# Shaping a minibinder against hemerythrin

The target is hemerythrin from Magelona berkeleyi, a member of a family of non-heme iron proteins known for carrying oxygen. The sequence used here may represent a single domain.

Target sequence: MPSYKCPEPYVWDCSFRTFYQQIDEDHKGLFLATFTVAAFPFSKSALKNLNAVMIQHFVNEENIMKRAEYVGFPEHKKIHDEFLAKLAGFSCPVGQGDIDFAKQWLVDHVKNIDFKYKRQL

The binder is a 63-residue miniprotein with three helices.

Starting sequence: SDDDEEDHLLSKLIQKLAKSINNRAEIKRLIAKEIGSSDPRAARAARAVREVFEAFWKANPNQ

Structure prediction before any mutation:
């Protein structure tokens, strides 16, 4: 699957639009939360916030997929669960490798995995 | 501790600003209000948050 360029600064832009308003608004918050951890890797509160908003977004997105009976939901949820497990292992100060991983993961997840549900939710 | 409270205030401010992410004037207003806070931890947190948003606007002058 292709790897996409991370925006610099790390902020959501229209190339990430899924055209589902709740999901797009959630994604804006995920980009900001990730950027905040990258800017303040010592901050326990920034990392706690990133975990919290990611969990809430995955719950929101998965509920939308379930209600639409999206055929890709089981595979999509597995990807979400695997990322949350990795994110839960981050500790402050968050290392540059973990920051780079989270940044690249979010960009690629939106464009490679989320875009599959366009026009199907 | 002072560091723990400042960290918490930083996170709360980011969450609040995220609700207005498309409104630069509102973000600037809210940051300025927190810089003027009588709580030095809130003021320091707000100055740090300002650095993040100024970097964003410098890179995206039309946002």
């Amino acid at each position: 699957m292709p790897s996409y360029k991370c925006p610099e600064p790390y902020v959501w832009d229209c190339s990430f639009r899924t055209f589902y308003q709740q999901i797009d608004e959630d994604h804006k918050g995920l980009f900001l939360a990730t950027f905040t951890v990258a800017a303040f890797p010592f901050s326990k509160s920034a990392l706690k916030n990133l975990n919290a908003v990611m969990i809430q977004h995955f719950v929101n997105e998965e509920n939308i997929m379930k209600r639409a009976e999206y055929v890709g939901f089981p595979e999509h949820k597995k990807i979400h669960d695997e990322f949350l497990a990795k994110l839960a292992g981050f500790s402050c100060p968050v290392g540059q490798g973990d920051i780079d991983f989270a940044k690249q993961w979010l960009v690629d997840h939106v464009k490679n995995i989320d875009f599959k549900y366009k026009r199907q939710l | 501790s002072d560091d723990d409270e400042e960290d918490h205030l930083l996170s709360k401010l980011i969450q609040k600003l995220a609700k207005s992410i498309n409104n630069r004037a509102e973000i600037k207003r809210l940051i300025a209000k927190e810089i003027g806070s009588s709580d030095p931890r809130a003021a320091r947190a707000a100055r740090a948050v300002r650095e993040v948003f100024e970097a964003f606007w410098k890179a995206n002058p039309n946002q």

The site on the target combines a helical surface, including L32, F35, T36 and the charged E25 and K28, with loops bearing P9, V11 and W12 in one stretch and F40, F42 and S43 in another. Target K44, S45, A46 and N49 follow in a helix.

All structures here are computed, and the verdict on whether a change strengthens, weakens or maintains binding also comes from calculation, not experiment. Each round alters the parent sequence, meaning the best design so far, and is compared with it. Changes always refer to binder residues. The starting design has no reliably predicted position on the target.

## Along the binder's three helices

Round 1 makes D7E+F56L, which underperforms the parent sequence in silico. The first change lengthens an acidic side chain in helix 1, and the second removes an aromatic ring from helix 3. Neither design docks convincingly, so contacts cannot explain the loss.

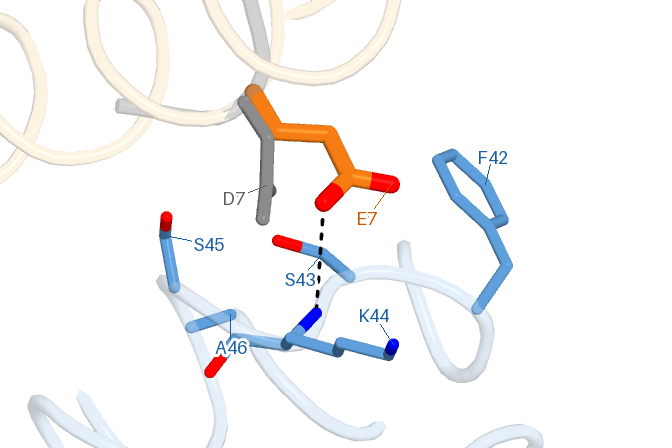
D7E near target F42, S43, K44, S45 and A46, with the old side chain in gray, the new one in orange and target residues in blue. The close-ups each come from a single predicted structure, whose polar contacts are dashed; the description keeps to bonds found in a majority of the models.

In round 2, S11Y+Q15S also underperforms in silico. Helix 1 gains a bulky ring at position 11 and a shorter polar group one turn later. Placement remains uncertain, and the two effects cannot be separated.

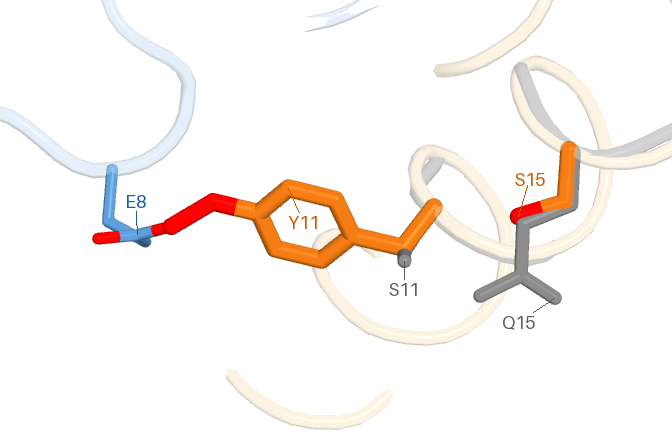
S11Y+Q15S near target E8, with the old binder overlaid on the new pose.

Round 3 tries A32E, and it roughly ties with the parent sequence in silico. The new glutamate on helix 2 has no consistent partner on the target, which may be why its charge matters little. It is not kept.

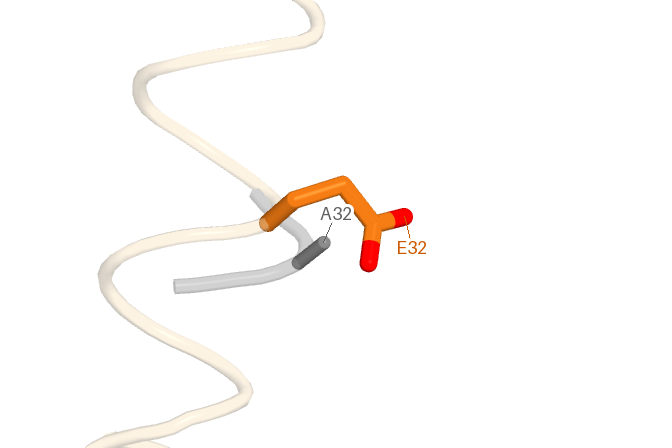
A32E, with no target residue near enough to draw.

With S11R+F53H, round 4 underperforms in silico. Helix 1 receives a long, positively charged side chain, while a hydrophobic ring on helix 3 becomes smaller and more polar. No dependable pose emerges to show why this hurts.

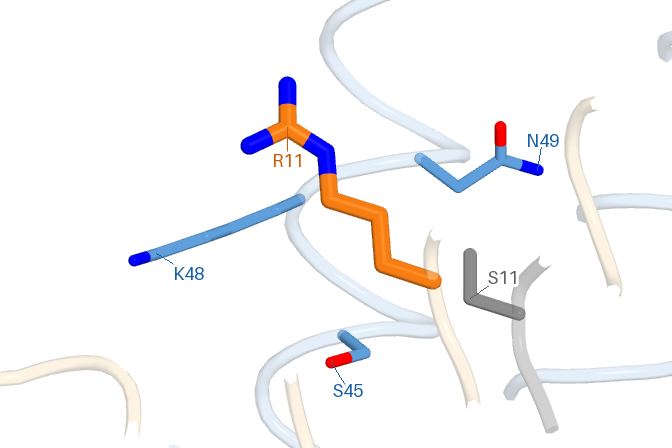
S11R near target S45, K48 and N49.

Round 5 pairs D7N+I14R and underperforms the parent sequence in silico. Both changes make helix 1 more positive, and the second gives up a branched hydrophobic side chain. The docking is again too uncertain to interpret.

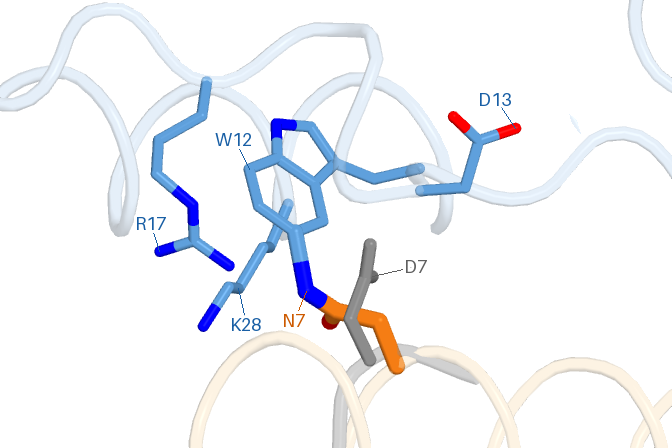
D7N with target W12, D13, R17 and K28, the old binder superimposed on the new pose.

In round 6 the changes are D7S+V49W+A55I, and the variant underperforms in silico. Helix 1 loses a charge and helix 3 gains hydrophobic bulk, without settling the binder in place. The starting design is still the parent sequence.

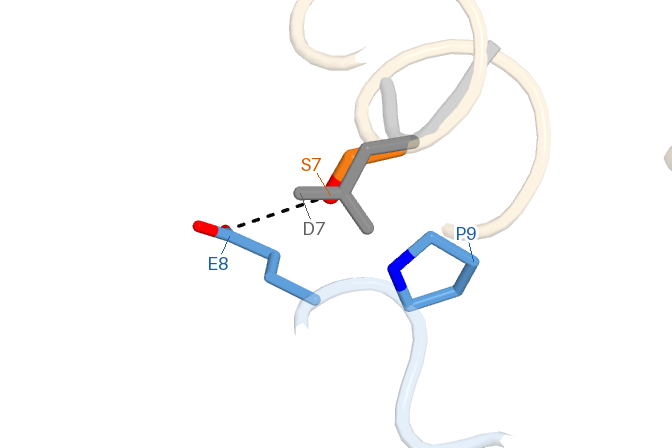
D7S with target E8 and P9, the old binder overlaid on the new pose.

Round 7 introduces S11G+F56Y, which outperforms the parent sequence in silico by a wide margin. Where there was no reliable pose, contacts can now be read: binder Y56 on helix 3 rests against target V11, and binder G11 grazes target S45. Glycine may let helix 1 approach more closely, which would fit the poor showing of variants with tyrosine or arginine there. Tyrosine at position 56 keeps a ring for packing and adds a hydroxyl suited to a partly exposed location. Neither change is tested alone, and both are carried forward.

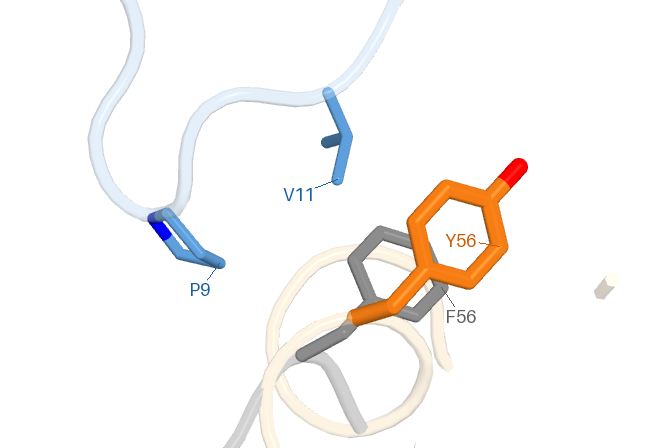
F56Y beside target P9 and V11.

## Around target F35, F40 and S45

Round 8 makes the single change V52I and outperforms the new parent sequence in silico. Both valine and isoleucine at this helix 3 position lie against target F35 and F40, so the extra carbon probably fills that hydrophobic space better. Elsewhere, binder N60 gains a hydrogen bond to the backbone of target W12, while binder A59 loses its packing with target P9. The change is kept.

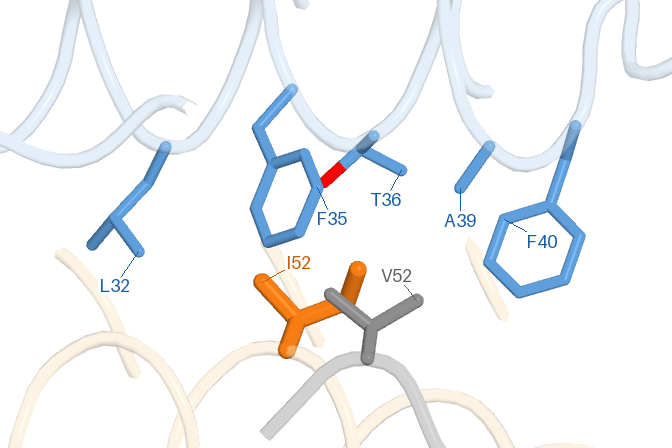
V52I among target L32, F35, T36, A39 and F40.

H8E, in round 9, performs on a par with the parent sequence in silico. Histidine and glutamate alike only brush target S45, suggesting that this helix 1 position contributes little. Binder I14 and I21 lose their packing with target T36 and L32, respectively, at no evident cost. The parent sequence keeps H8.

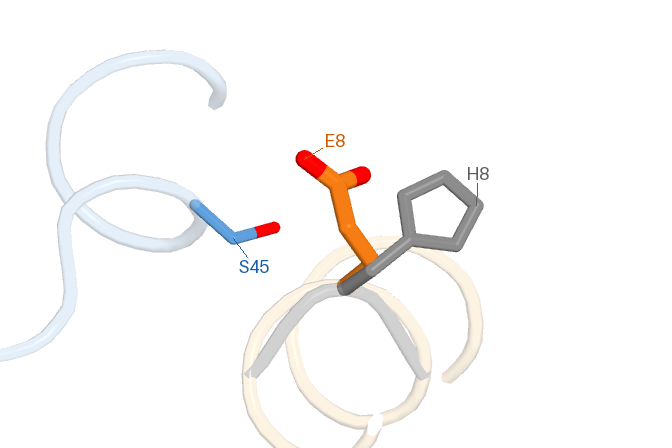
H8E next to target S45.

Round 10 combines A18S+I52V and underperforms badly in silico. At position 18 in helix 1, serine skims target L32 as alanine did, but brings a hydroxyl near a nonpolar side chain. Binder V52 still meets target F35 and F40. The contacts alone do not explain so large a drop, although undoing round 8 probably accounts for part of it. Both changes are discarded.

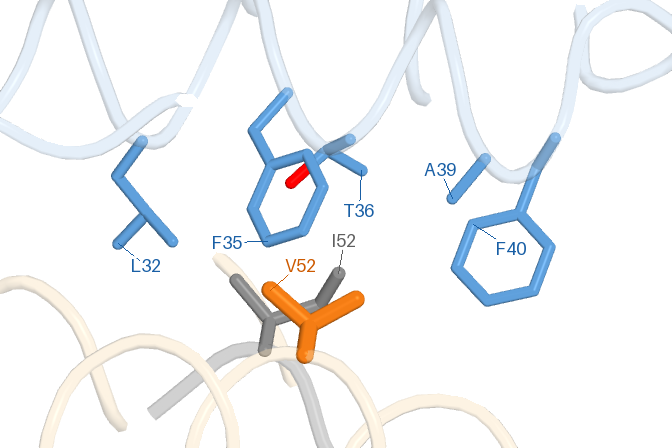
I52V among target L32, F35, T36, A39 and F40.

## Target L32 and the binder's first loop

Round 11 tests E34D+F53Y, which strongly outperforms the parent sequence in silico. Position 34 on helix 2 makes no lasting contact with either acid, and the ring at position 53 lies against target L32 with or without its hydroxyl. The differences appear elsewhere. Binder I14 gains packing with target A46 and N49, as does binder N22 with target E25, while binder I52 eases away from target F40 and binder A55 from target F35. This suggests a small reseating of the binder, though neither change can be singled out as its cause. Both join the parent sequence.

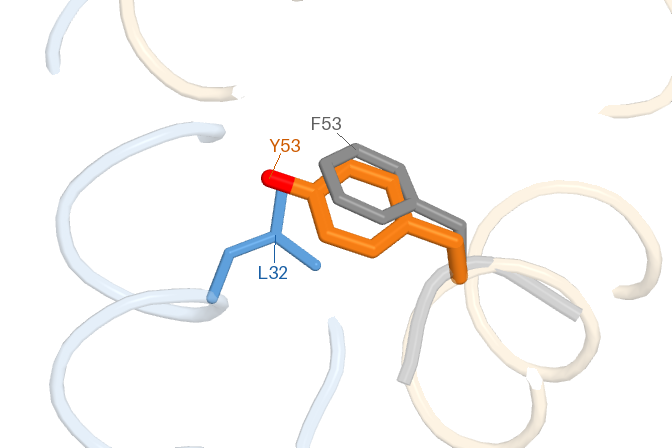
F53Y beside target L32.

In round 12, N22D+I52V+Y53I underperforms in silico by a large margin. Binder N22, in the loop after helix 1, hydrogen bonds to target E25. Aspartate instead puts a negative charge close to that glutamate, although it also forms a salt bridge with target K28. Position 52 shifts from target F35 and T36 to F35 and F40, and position 53 still reaches target L32 but without a ring. Repulsion and smaller hydrophobic side chains are both plausible causes. A new hydrogen bond from binder D7 to the backbone of target K44 does not rescue the variant.

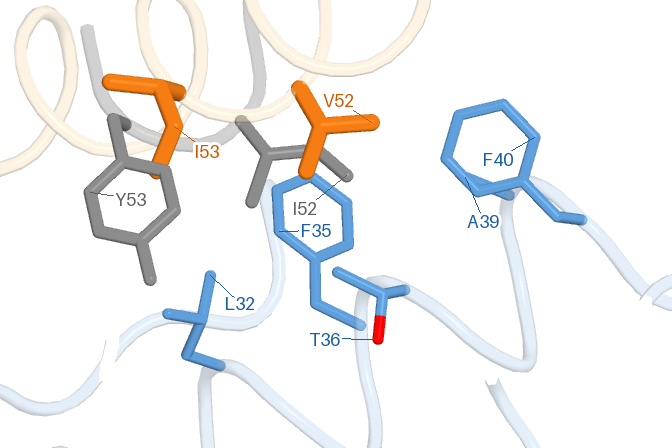
I52V+Y53I with target L32, F35, T36, A39 and F40.

Round 13 brings D3Q+I21R and comes out about level with the parent sequence in silico. Binder I21 leans on target K28 and L32, whereas arginine finds no stable partner, and neighboring N22 loses its hold on target E25. At the start of helix 1, previously unengaged position 3 now lightly touches target F42, and binder D7 bonds to the backbone of target K44. Gains and losses may cancel. Neither change is adopted in this round.

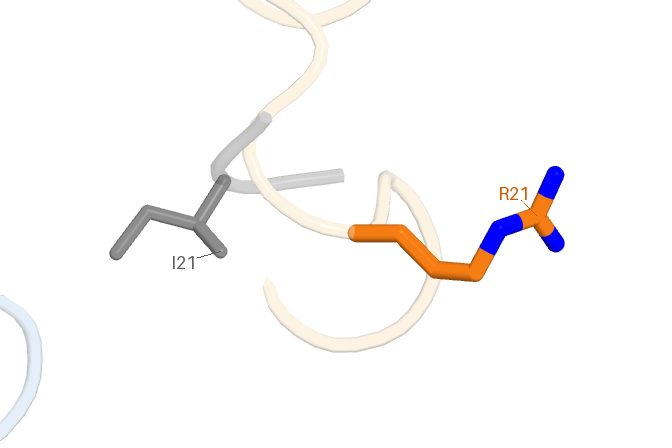
I21R, with the old binder overlaid on the new pose and no target residue close enough to show.

I21V+A59L, in round 14, heavily underperforms in silico. The shorter valine gives up packing with target K28 and scarcely reaches target L32. On helix 3, leucine presses against target V11, where alanine only grazed target V11 and W12. Because round 13 tolerates losing the contacts of binder I21, crowding at position 59 is a reasonable suspect, though unproven. The parent sequence stands.

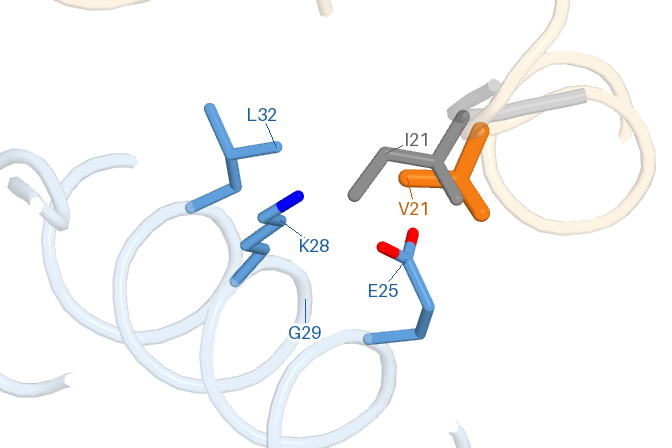
I21V near target E25, K28, G29 and L32.

## The target's F40 loop and its flanking helices

Round 15 applies D3Q+L9F+A45V, and the result outperforms the parent sequence in silico. On helix 3, valine settles against target F40, which alanine hardly reached. Binder Q3 and E6 now lie against target F42, and binder D7 gains the hydrogen bond to the backbone of target K44. Position 9 has no consistent target contact before or after. Packing is lost between binder I14 and target T36, and between binder N22 and target E25. Better coverage of the target's loop phenylalanines may explain the gain, but no change is isolated. All three are carried forward.

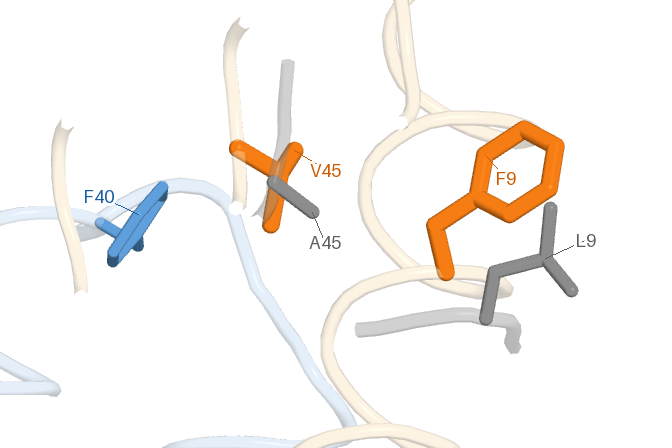
A45V+L9F, shown with target F40.

In round 16, N22K+A42K+A48G roughly matches the parent sequence in silico. Lysine at position 22 trades a hydrogen bond to target E25 for packing against it. On helix 3, position 42 stays out of the interface, and glycine at position 48 retains only faint contact with target F40, where alanine packed. The set is tolerated but not kept.

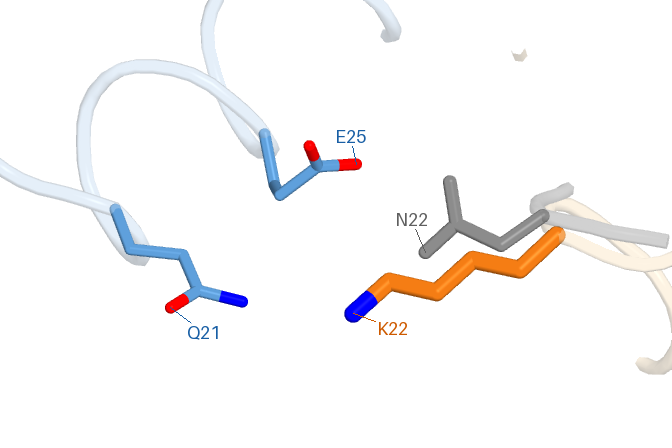
N22K near target Q21 and E25.

Round 17 alters helix 1 with E6K+I14H+Q15Y, which greatly underperforms in silico. Position 6 still lies against target F42 despite its reversed charge. Histidine at position 14 meets target T36 and A46, whereas isoleucine met target A46 and N49, and tyrosine at position 15 loses glutamine's marginal contact with target N49. A polar ring may fit position 14 poorly, but the other changes could share the blame. None is retained.

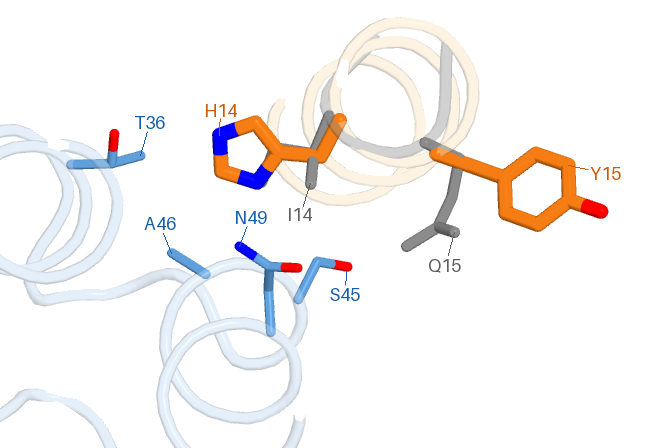
I14H+Q15Y with target T36, S45, A46 and N49.

With I14R+I52E+A59V, round 18 underperforms the parent sequence severely in silico. Arginine loses isoleucine's packing with target A46 and N49, only brushing target T36 and N49. Binder E52 stays against target F35 and T36 and adds a hydrogen bond to the threonine, but that probably cannot repay the cost of drawing a charge out of water. Binder V59 packs against target V11 and D13, where alanine's contacts were light. Meanwhile binder E6 leaves target F42, and binder D7 loses its hydrogen bonds to target S45. These changes are dropped.

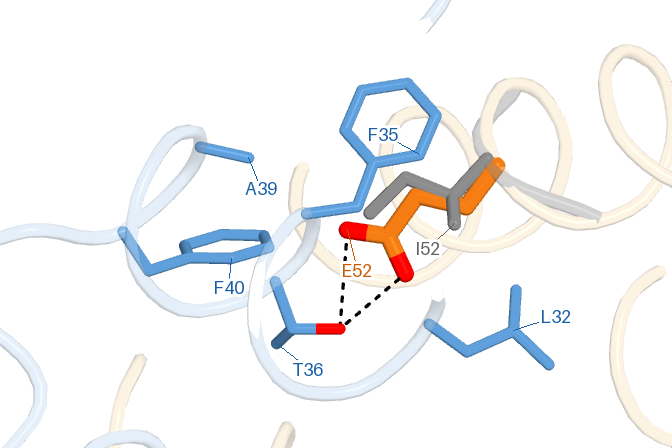
I52E among target L32, F35, T36, A39 and F40.

## The interface as a whole

The best design is the one from round 15, carrying D3Q+L9F+S11G+E34D+A45V+V52I+F53Y+F56Y. It far outperforms the starting design in silico, and its interface is predicted with confidence.

Final sequence: SDQDEEDHFLGKLIQKLAKSINNRAEIKRLIAKDIGSSDPRAARVARAVREIYEAYWKANPNQ

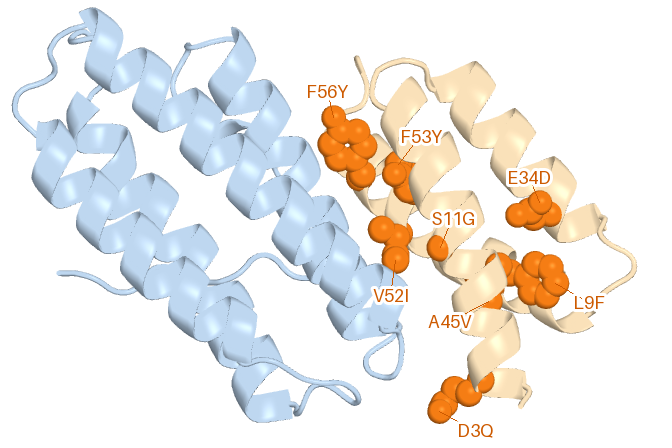
The final complex, with the target in pale blue, the binder in pale orange and side chains that differ from the start as orange spheres.

The predictions favor a hydrophobic face on binder helix 3. Binder V45, A48 and V49 cover target F40, while binder I52 sits against target F35 and T36. Isoleucine over valine at position 52 is the only improvement shown by a lone change. Tyrosine appears to suit binder positions 53 and 56, both against target L32, with the latter also reaching target V11 and K28. Binder A55 meets target P9.

On helix 1, the predictions favor aliphatic side chains at L10, against target T36 and F40, and at I14, against target A46 and N49, with a small residue at position 11. Polar groups secure the edges. Binder D7 hydrogen bonds to target S43, S45 and the K44 backbone, and binder Q3 and E6 lie against target F42. Binder N22, N60 and Q63 hydrogen bond to target E25, the W12 backbone and K28, respectively.

The features to avoid are less certain, because they come from combined changes. The predictions disfavor variants that replace binder D7, put bulk at position 11 or 59, place polar or charged groups at position 14 or 52, swap the six-membered ring at position 53 for something smaller, or set an acid at position 22 beside target E25.